Fitting a nanobody to a DUF86 protein

An isoleucine sits on a helix of our target, a DUF86 domain-containing protein from Bacillota, in a stretch that mixes greasy and charged side chains. We follow a nanobody against this surface, making each swap on the running best. Every structure and outcome here comes from a computer model, and none is measured.

Here is the target: MVEKYLEVIQNIFPLLSTIEEGFYHVKKQLSELRYEEAFILLQDIMIGIASVESAIESMKSELPESDIAIFAEILKRTMSNIVSSYEQKREINLEKQVGEDILPVFKMWKQELEKTLKPYIIS

And here is the starting nanobody: QVQLQESGGGLVQPGGSLRLSCAASGFTDSIKNYRWYRQAPGEEREFVAFILVETNITNYADSVKGRFTISRDNGKNTLYLQMNSLKPEDTAVYFCVARDSDGDFSWGQGTQVTVSS

Backbone model:
Amino acid sequence: MVEKYLEVIQNIFPLLSTIEEGFYHVKKQLSELRYEEAFILLQDIMIGIASVESAIESMKSELPESDIAIFAEILKRTMSNIVSSYEQKREINLEKQVGEDILPVFKMWKQELEKTLKPYIIS
Amino acid sequence: QVQLQESGGGLVQPGGSLRLSCAASGFTDSIKNYRWYRQAPGEEREFVAFILVETNITNYADSVKGRFTISRDNGKNTLYLQMNSLKPEDTAVYFCVARDSDGDFSWGQGTQVTVSS
Repeated sequence: MVEKYLEVIQNIFPLLSTIEEGFYHVKKQLSELRYEEAFILLQDIMIGIASVESAIESMKSELPESDIAIFAEILKRTMSNIVSSYEQKREINLEKQVGEDILPVFKMWKQELEKTLKPYIIS
Repeated sequence: QVQLQESGGGLVQPGGSLRLSCAASGFTDSIKNYRWYRQAPGEEREFVAFILVETNITNYADSVKGRFTISRDNGKNTLYLQMNSLKPEDTAVYFCVARDSDGDFSWGQGTQVTVSS
């Protein structure tokens, strides 16, 4: 029963950790004014986030009520804003947007996912 | 335990404004986020607005975006919903909701908002 989702959940947790590490790398690159490299990494992170969302969708109907969807919506909005800033050549704003807008919401999303999914892998 | 008490509901004409308040008491230090929900007769509860305690980041339902504002009193455990440009479809019972660090939801009893057509 719980075994049905174990493989999916086991793939999600390492990916979340990799994405978080990626955000810290992005911040470092931005602090070093490496905007193009940072934006390429941000695009890879966006793909990773989409992969987590896709995996969650497969088990959505069996999960308890949670804030996963609310945090995901906020996260998508904050990431859309940073893409817009980059396209408008407002690179000086990017580090602050990552540190103050995106990363805190990502951490809450990750924590919510781990809290909601953890009971399905601990027995 | 967290207890929530809404106030500020009432009767208002279309285009009018109301400000809802929600007083939180009890173990409020554990609250991670607040939200407003509403429920019209015969309908399911509908999400309205959300605020994170740590960062004050907010989120709104599309139906209220640009008209409603969720906020908090920094020195008090009081949540607000400023409702502007009210429409008949905003008529509902409005619930204040809190979620704590354990993931538990606390619901108020609701306050009635009626927008006459």

Positions are counted straight along each chain, without an antibody numbering scheme. The model cannot place this starting nanobody on the target with confidence.

We begin in CDR3, with D to N at position 102. Predicted binding is essentially unchanged, so we keep the start. Removing the negative charge leaves the placement uncertain, and we have no contacts to interpret.

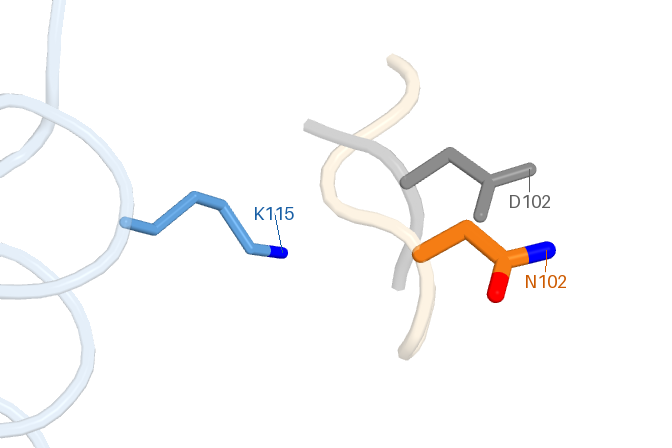
D to N at position 102 is shown near target K115, with the old side chain gray, the new one orange and the target's residues blue. These views use one predicted model apiece and draw its polar contacts as dashes; the discussion ignores those that don't recur across predictions.

In CDR2, we try F to W at position 50. This design is a poorer predicted binder and is dropped. The ring system grows, but neither version docks reliably, so contacts cannot tell us why that hurts.

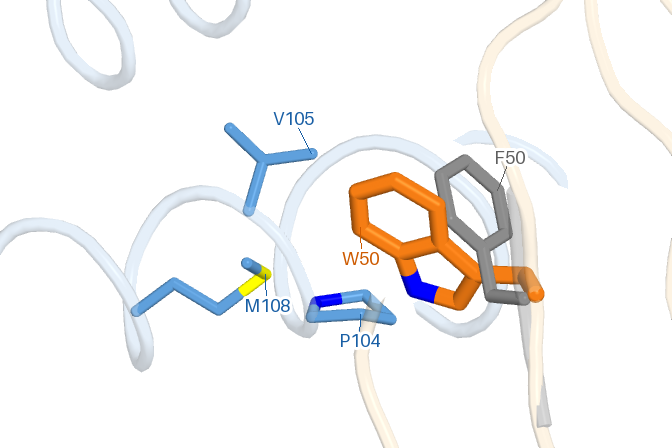
F to W at position 50 appears with target P104, V105 and M108, the old binder laid onto the new pose.

Nearby, L to F at position 52 also gives a poorer predicted binder. A ring replaces a branched chain, again without a dependable pose to explain the result. L52 stays.

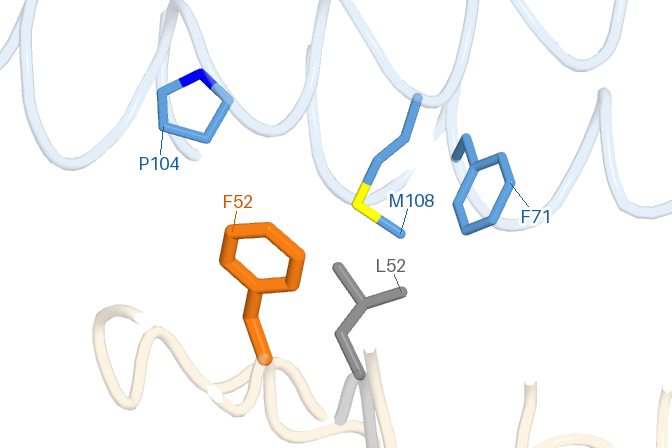
L to F at position 52 is shown with target F71, P104 and M108.

Now take I to N at position 57, also in CDR2. The design is a far better predicted binder and becomes the running best. Where we had no trustworthy pose, the binder's N57 now rests against target I74 and hydrogen bonds to target D101. Asparagine is close to isoleucine in size but carries an amide, which plausibly suits a spot where greasy surface meets an acid.

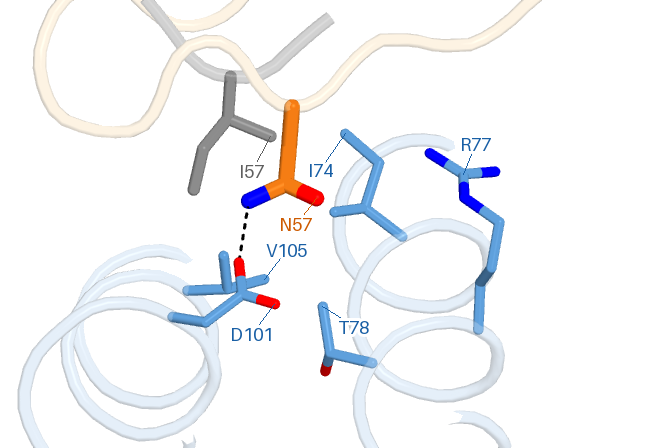
I to N at position 57 is shown among target I74, R77, T78, D101 and V105.

With N to W at position 59, we get a far poorer predicted binder. The binder's N59 lies against target I70 and I74 and hydrogen bonds to E73. Tryptophan touches E73 and I74 but gives up I70 and the hydrogen bond, while the binder's L52 loses hold of I74. The bulk seems to disturb the neighbouring fit, so we keep N59.

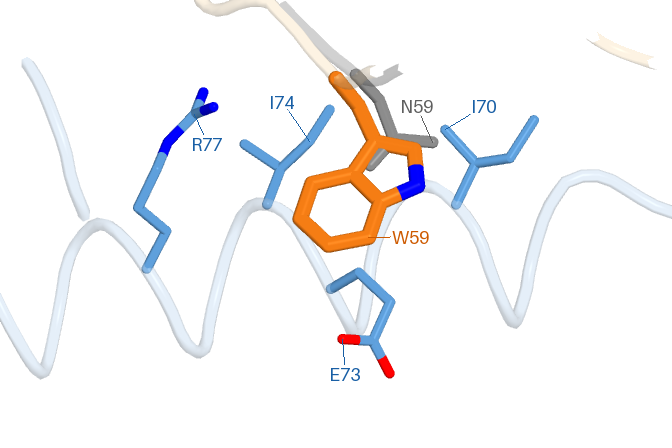
N to W at position 59 is shown beside target I70, E73, I74 and R77.

The next design pairs L to T at position 52 with T to N at position 58. It is a poorer predicted binder, and neither swap is kept. The binder's L52 touches target I74 and M108, whereas threonine reaches only M108. Position 58 keeps its hydrogen bond to target R77, made through the backbone, and the binder's K65 gains a salt bridge to target E73. Lost hydrophobic packing may outweigh that gain, though we cannot separate the swaps.

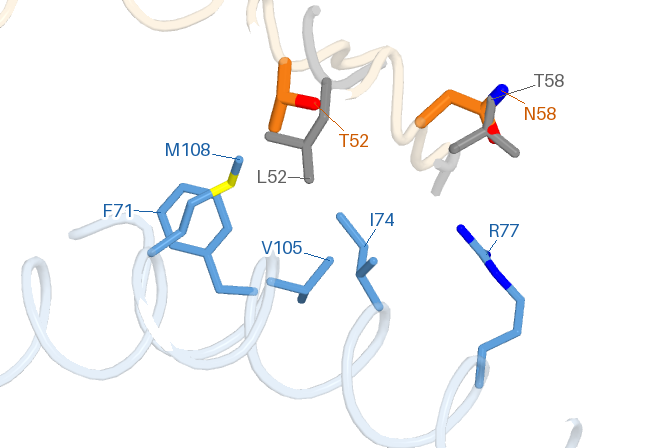
L to T at position 52 and T to N at position 58 appear with target F71, I74, R77, V105 and M108.

Together, D to F at position 29 in CDR1 and N to S at position 56 in CDR2 make a better predicted binder. Both enter the running best. Neither position holds a consistent contact with the target before or after, so the contacts leave the gain unexplained, and neither swap can claim it alone.

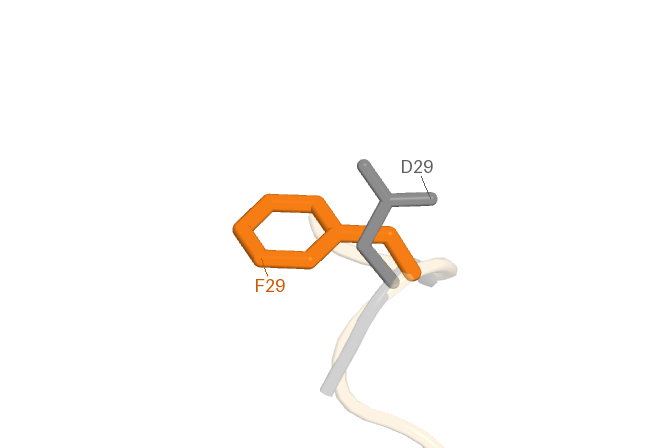
D to F at position 29 is shown, with no target residue near enough to draw.

We then combine R to N at position 35 in CDR1 with E to Y at position 54 in CDR2. The result is a far poorer predicted binder, which we discard. In the running best, R35 forms a salt bridge with target D67, and E54 leans on target M108. With both changed, the model no longer finds a convincing pose.

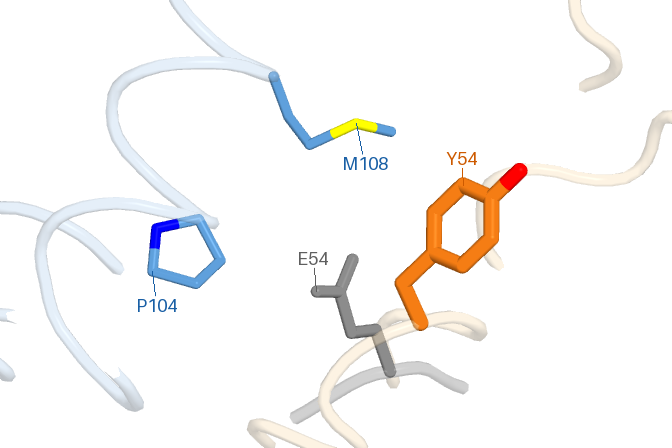
E to Y at position 54 is shown with target P104 and M108.

On its own, R to Q at position 35 yields a far poorer predicted binder too. Glutamine is polar, but shorter and neutral, so it cannot keep the salt bridge to target D67, and the placement becomes unreliable. That suggests the charge pair is an anchor, and R35 stays.

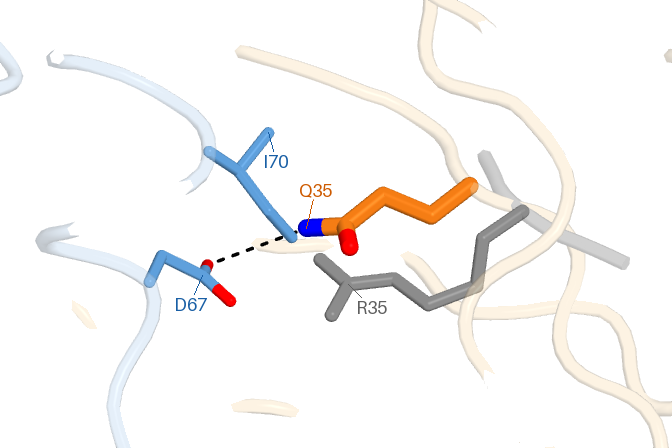
R to Q at position 35 is shown with target D67 and I70.

Back in CDR2, F to V at position 50 makes a much poorer predicted binder. The binder's F50 spreads over target I70, F71 and I74, while valine only grazes I70. The binder's N59 also loses I70, and a new backbone hydrogen bond between its D102 and target K115 does not compensate. Valine is probably too small to cover this hydrophobic patch, so the ring remains.

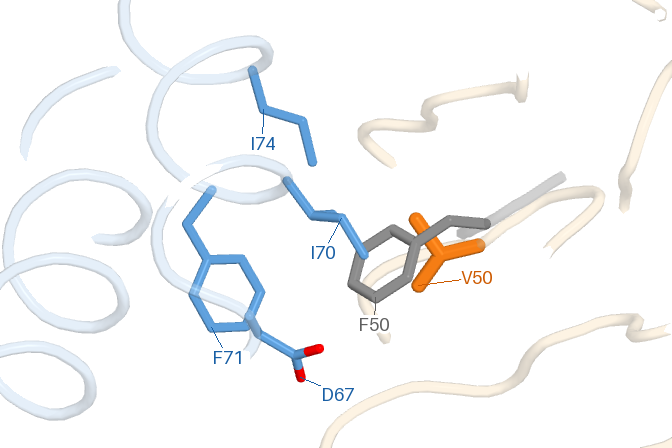
F to V at position 50 is shown with target D67, I70, F71 and I74.

In CDR3 we try R to Y at position 99, and the design is a far poorer predicted binder. The binder's R99 makes salt bridges to target D67 and E112, despite the like charge of target K115 close by. Tyrosine has no positive charge to offer those acids, a likely reason the pose becomes uncertain. We keep arginine.

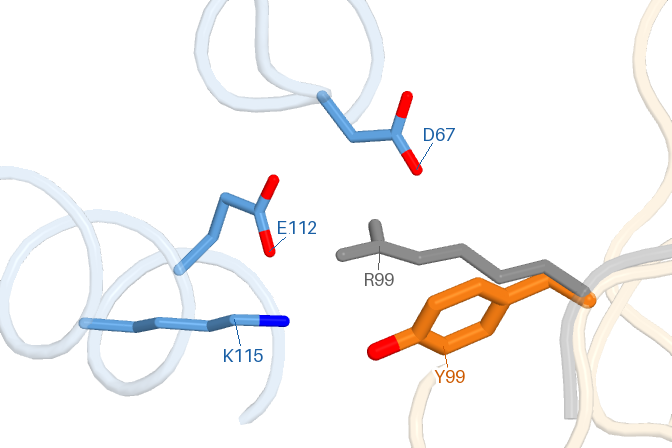
R to Y at position 99 appears with target D67, E112 and K115, the variant laid onto the earlier design's pose.

Next comes R to N at position 35 by itself. This is a far poorer predicted binder, with no reliable pose, and we drop it. As with glutamine, losing the salt bridge to target D67 is the likely cause. This swap could account for the earlier paired result, so the effect of tyrosine at position 54 remains unknown.

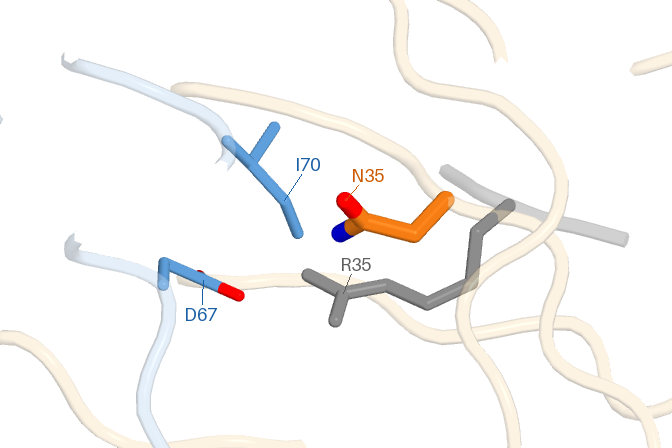
R to N at position 35 is shown with target D67 and I70.

Combining L to Y at position 52 with R to K at position 99 produces a much poorer predicted binder, and both are set aside. Beforehand, the binder's L52 nestles among target F71, I74 and M108, and its R99 bridges target D67 and E112. Afterwards, the docking is in doubt. Tyrosine may crowd the patch, or lysine, though positive, may not span the acids as arginine's broad tip does.

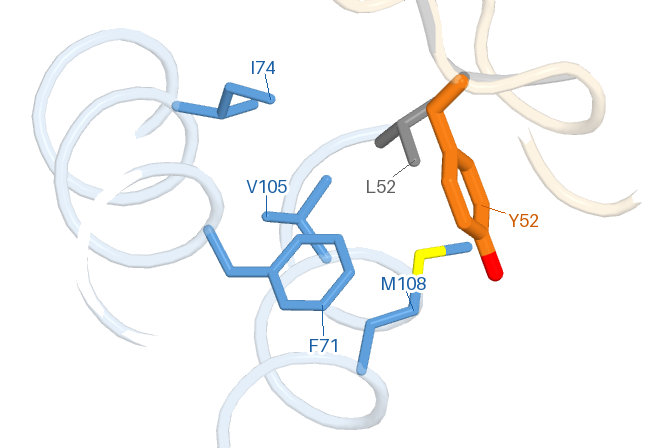
L to Y at position 52 appears with target F71, I74, V105 and M108, the variant laid onto the earlier design's pose.

Now consider N to F at position 57, which gives a far poorer predicted binder. The ring keeps contact with target I74 and also presses on T78, D101 and V105, but the hydrogen bond to D101 is gone. Isoleucine and phenylalanine both trail asparagine here, suggesting that a polar partner for the acid matters more than extra packing. N57 stays.

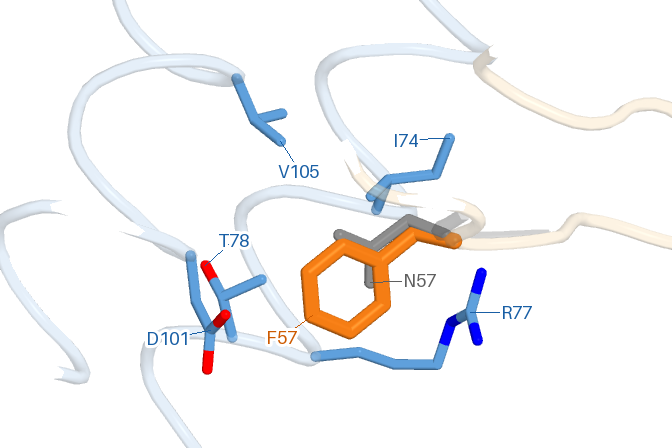
N to F at position 57 is shown among target I74, R77, T78, D101 and V105.

In CDR3, G to D at position 103 gives a better predicted binder and joins the running best. Glycine only brushes target K115, whereas aspartate forms a salt bridge with it. The new negative charge may also ease the repulsion between that lysine and the binder's R99.

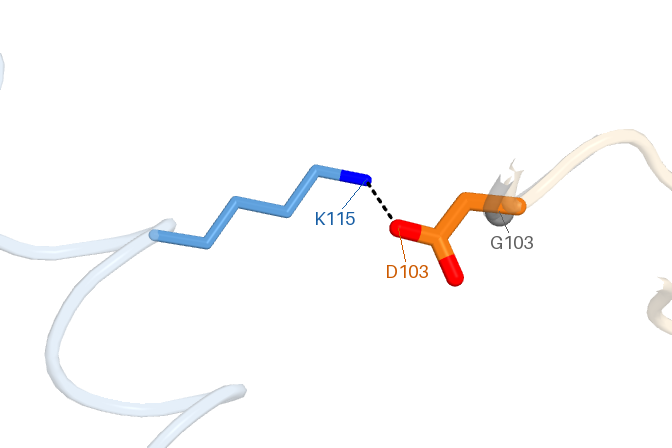
G to D at position 103 is shown with target K115.

One step along, D to N at position 104 leaves predicted binding about the same, so the running best stands. Neither side chain engages the target steadily, which may be why this charge matters so little.

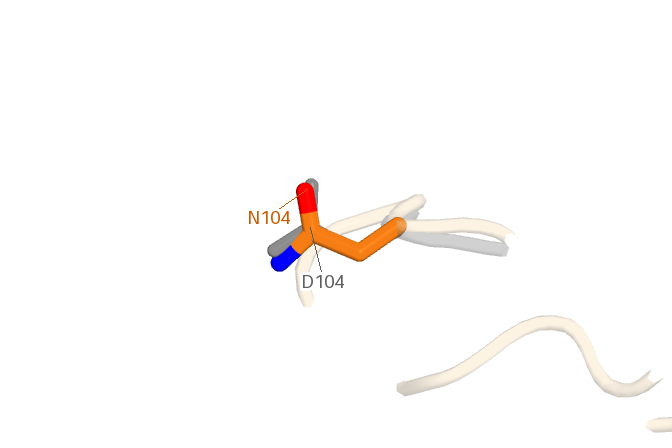
D to N at position 104 is shown, with no target residue near enough to draw.

With F to Y at position 50, the design is a far poorer predicted binder, and we keep F50. Phenylalanine covers target I70, F71 and I74, yet adding just a hydroxyl leaves no credible pose. Presumably this greasy patch offers the hydroxyl too little room or no hydrogen bond partner.

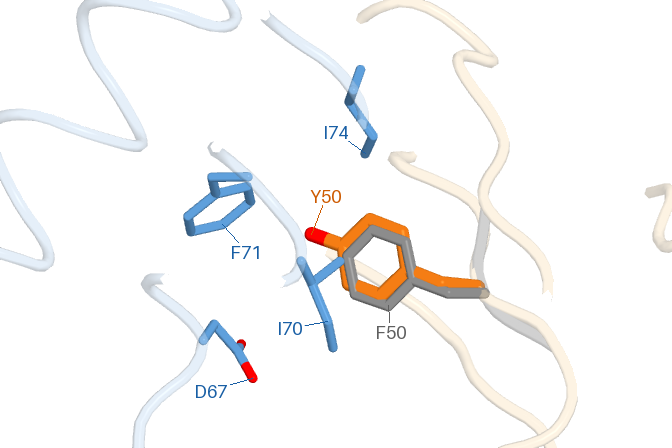
F to Y at position 50 is shown with target D67, I70, F71 and I74.

The best design overall carries D to F at position 29, N to S at position 56, I to N at position 57 and G to D at position 103. It is a far better predicted binder than the start, with a confidently modelled interface.

Here is its sequence: QVQLQESGGGLVQPGGSLRLSCAASGFTFSIKNYRWYRQAPGEEREFVAFILVETSNTNYADSVKGRFTISRDNGKNTLYLQMNSLKPEDTAVYFCVARDSDDDFSWGQGTQVTVSS

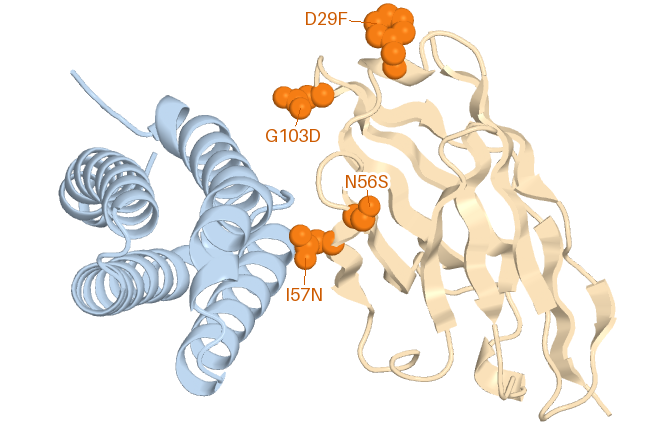
The whole final complex shows the target in pale blue and the binder in pale orange, with side chains that differ from the start as orange spheres.

So what does this target want? The predictions favor hydrophobic cover for target I70, F71, I74 and M108, supplied by the binder's F50 and L52 with help from framework F47. Phenylalanine beats smaller, larger and more polar alternatives at position 50. No design replacing L52 does as well, though only the phenylalanine swap is tested alone.

Beside that patch, they favor compact polar side chains. In the final model, the binder's N57 hydrogen bonds to target R77 and D101, and its N59 lies against I70 and I74. The binder's E54, T55 and T58 backbone complete this edge, meeting target M108, P104 and R77 respectively.

They also favor matched charges: binder R35 for target D67, binder R99 for target D67 and E112, and binder D103 for target K115. What they warn against is neutralizing those arginines, shrinking the ring at position 50 or adding a hydroxyl to it, and putting bulky aromatics at positions 57 and 59.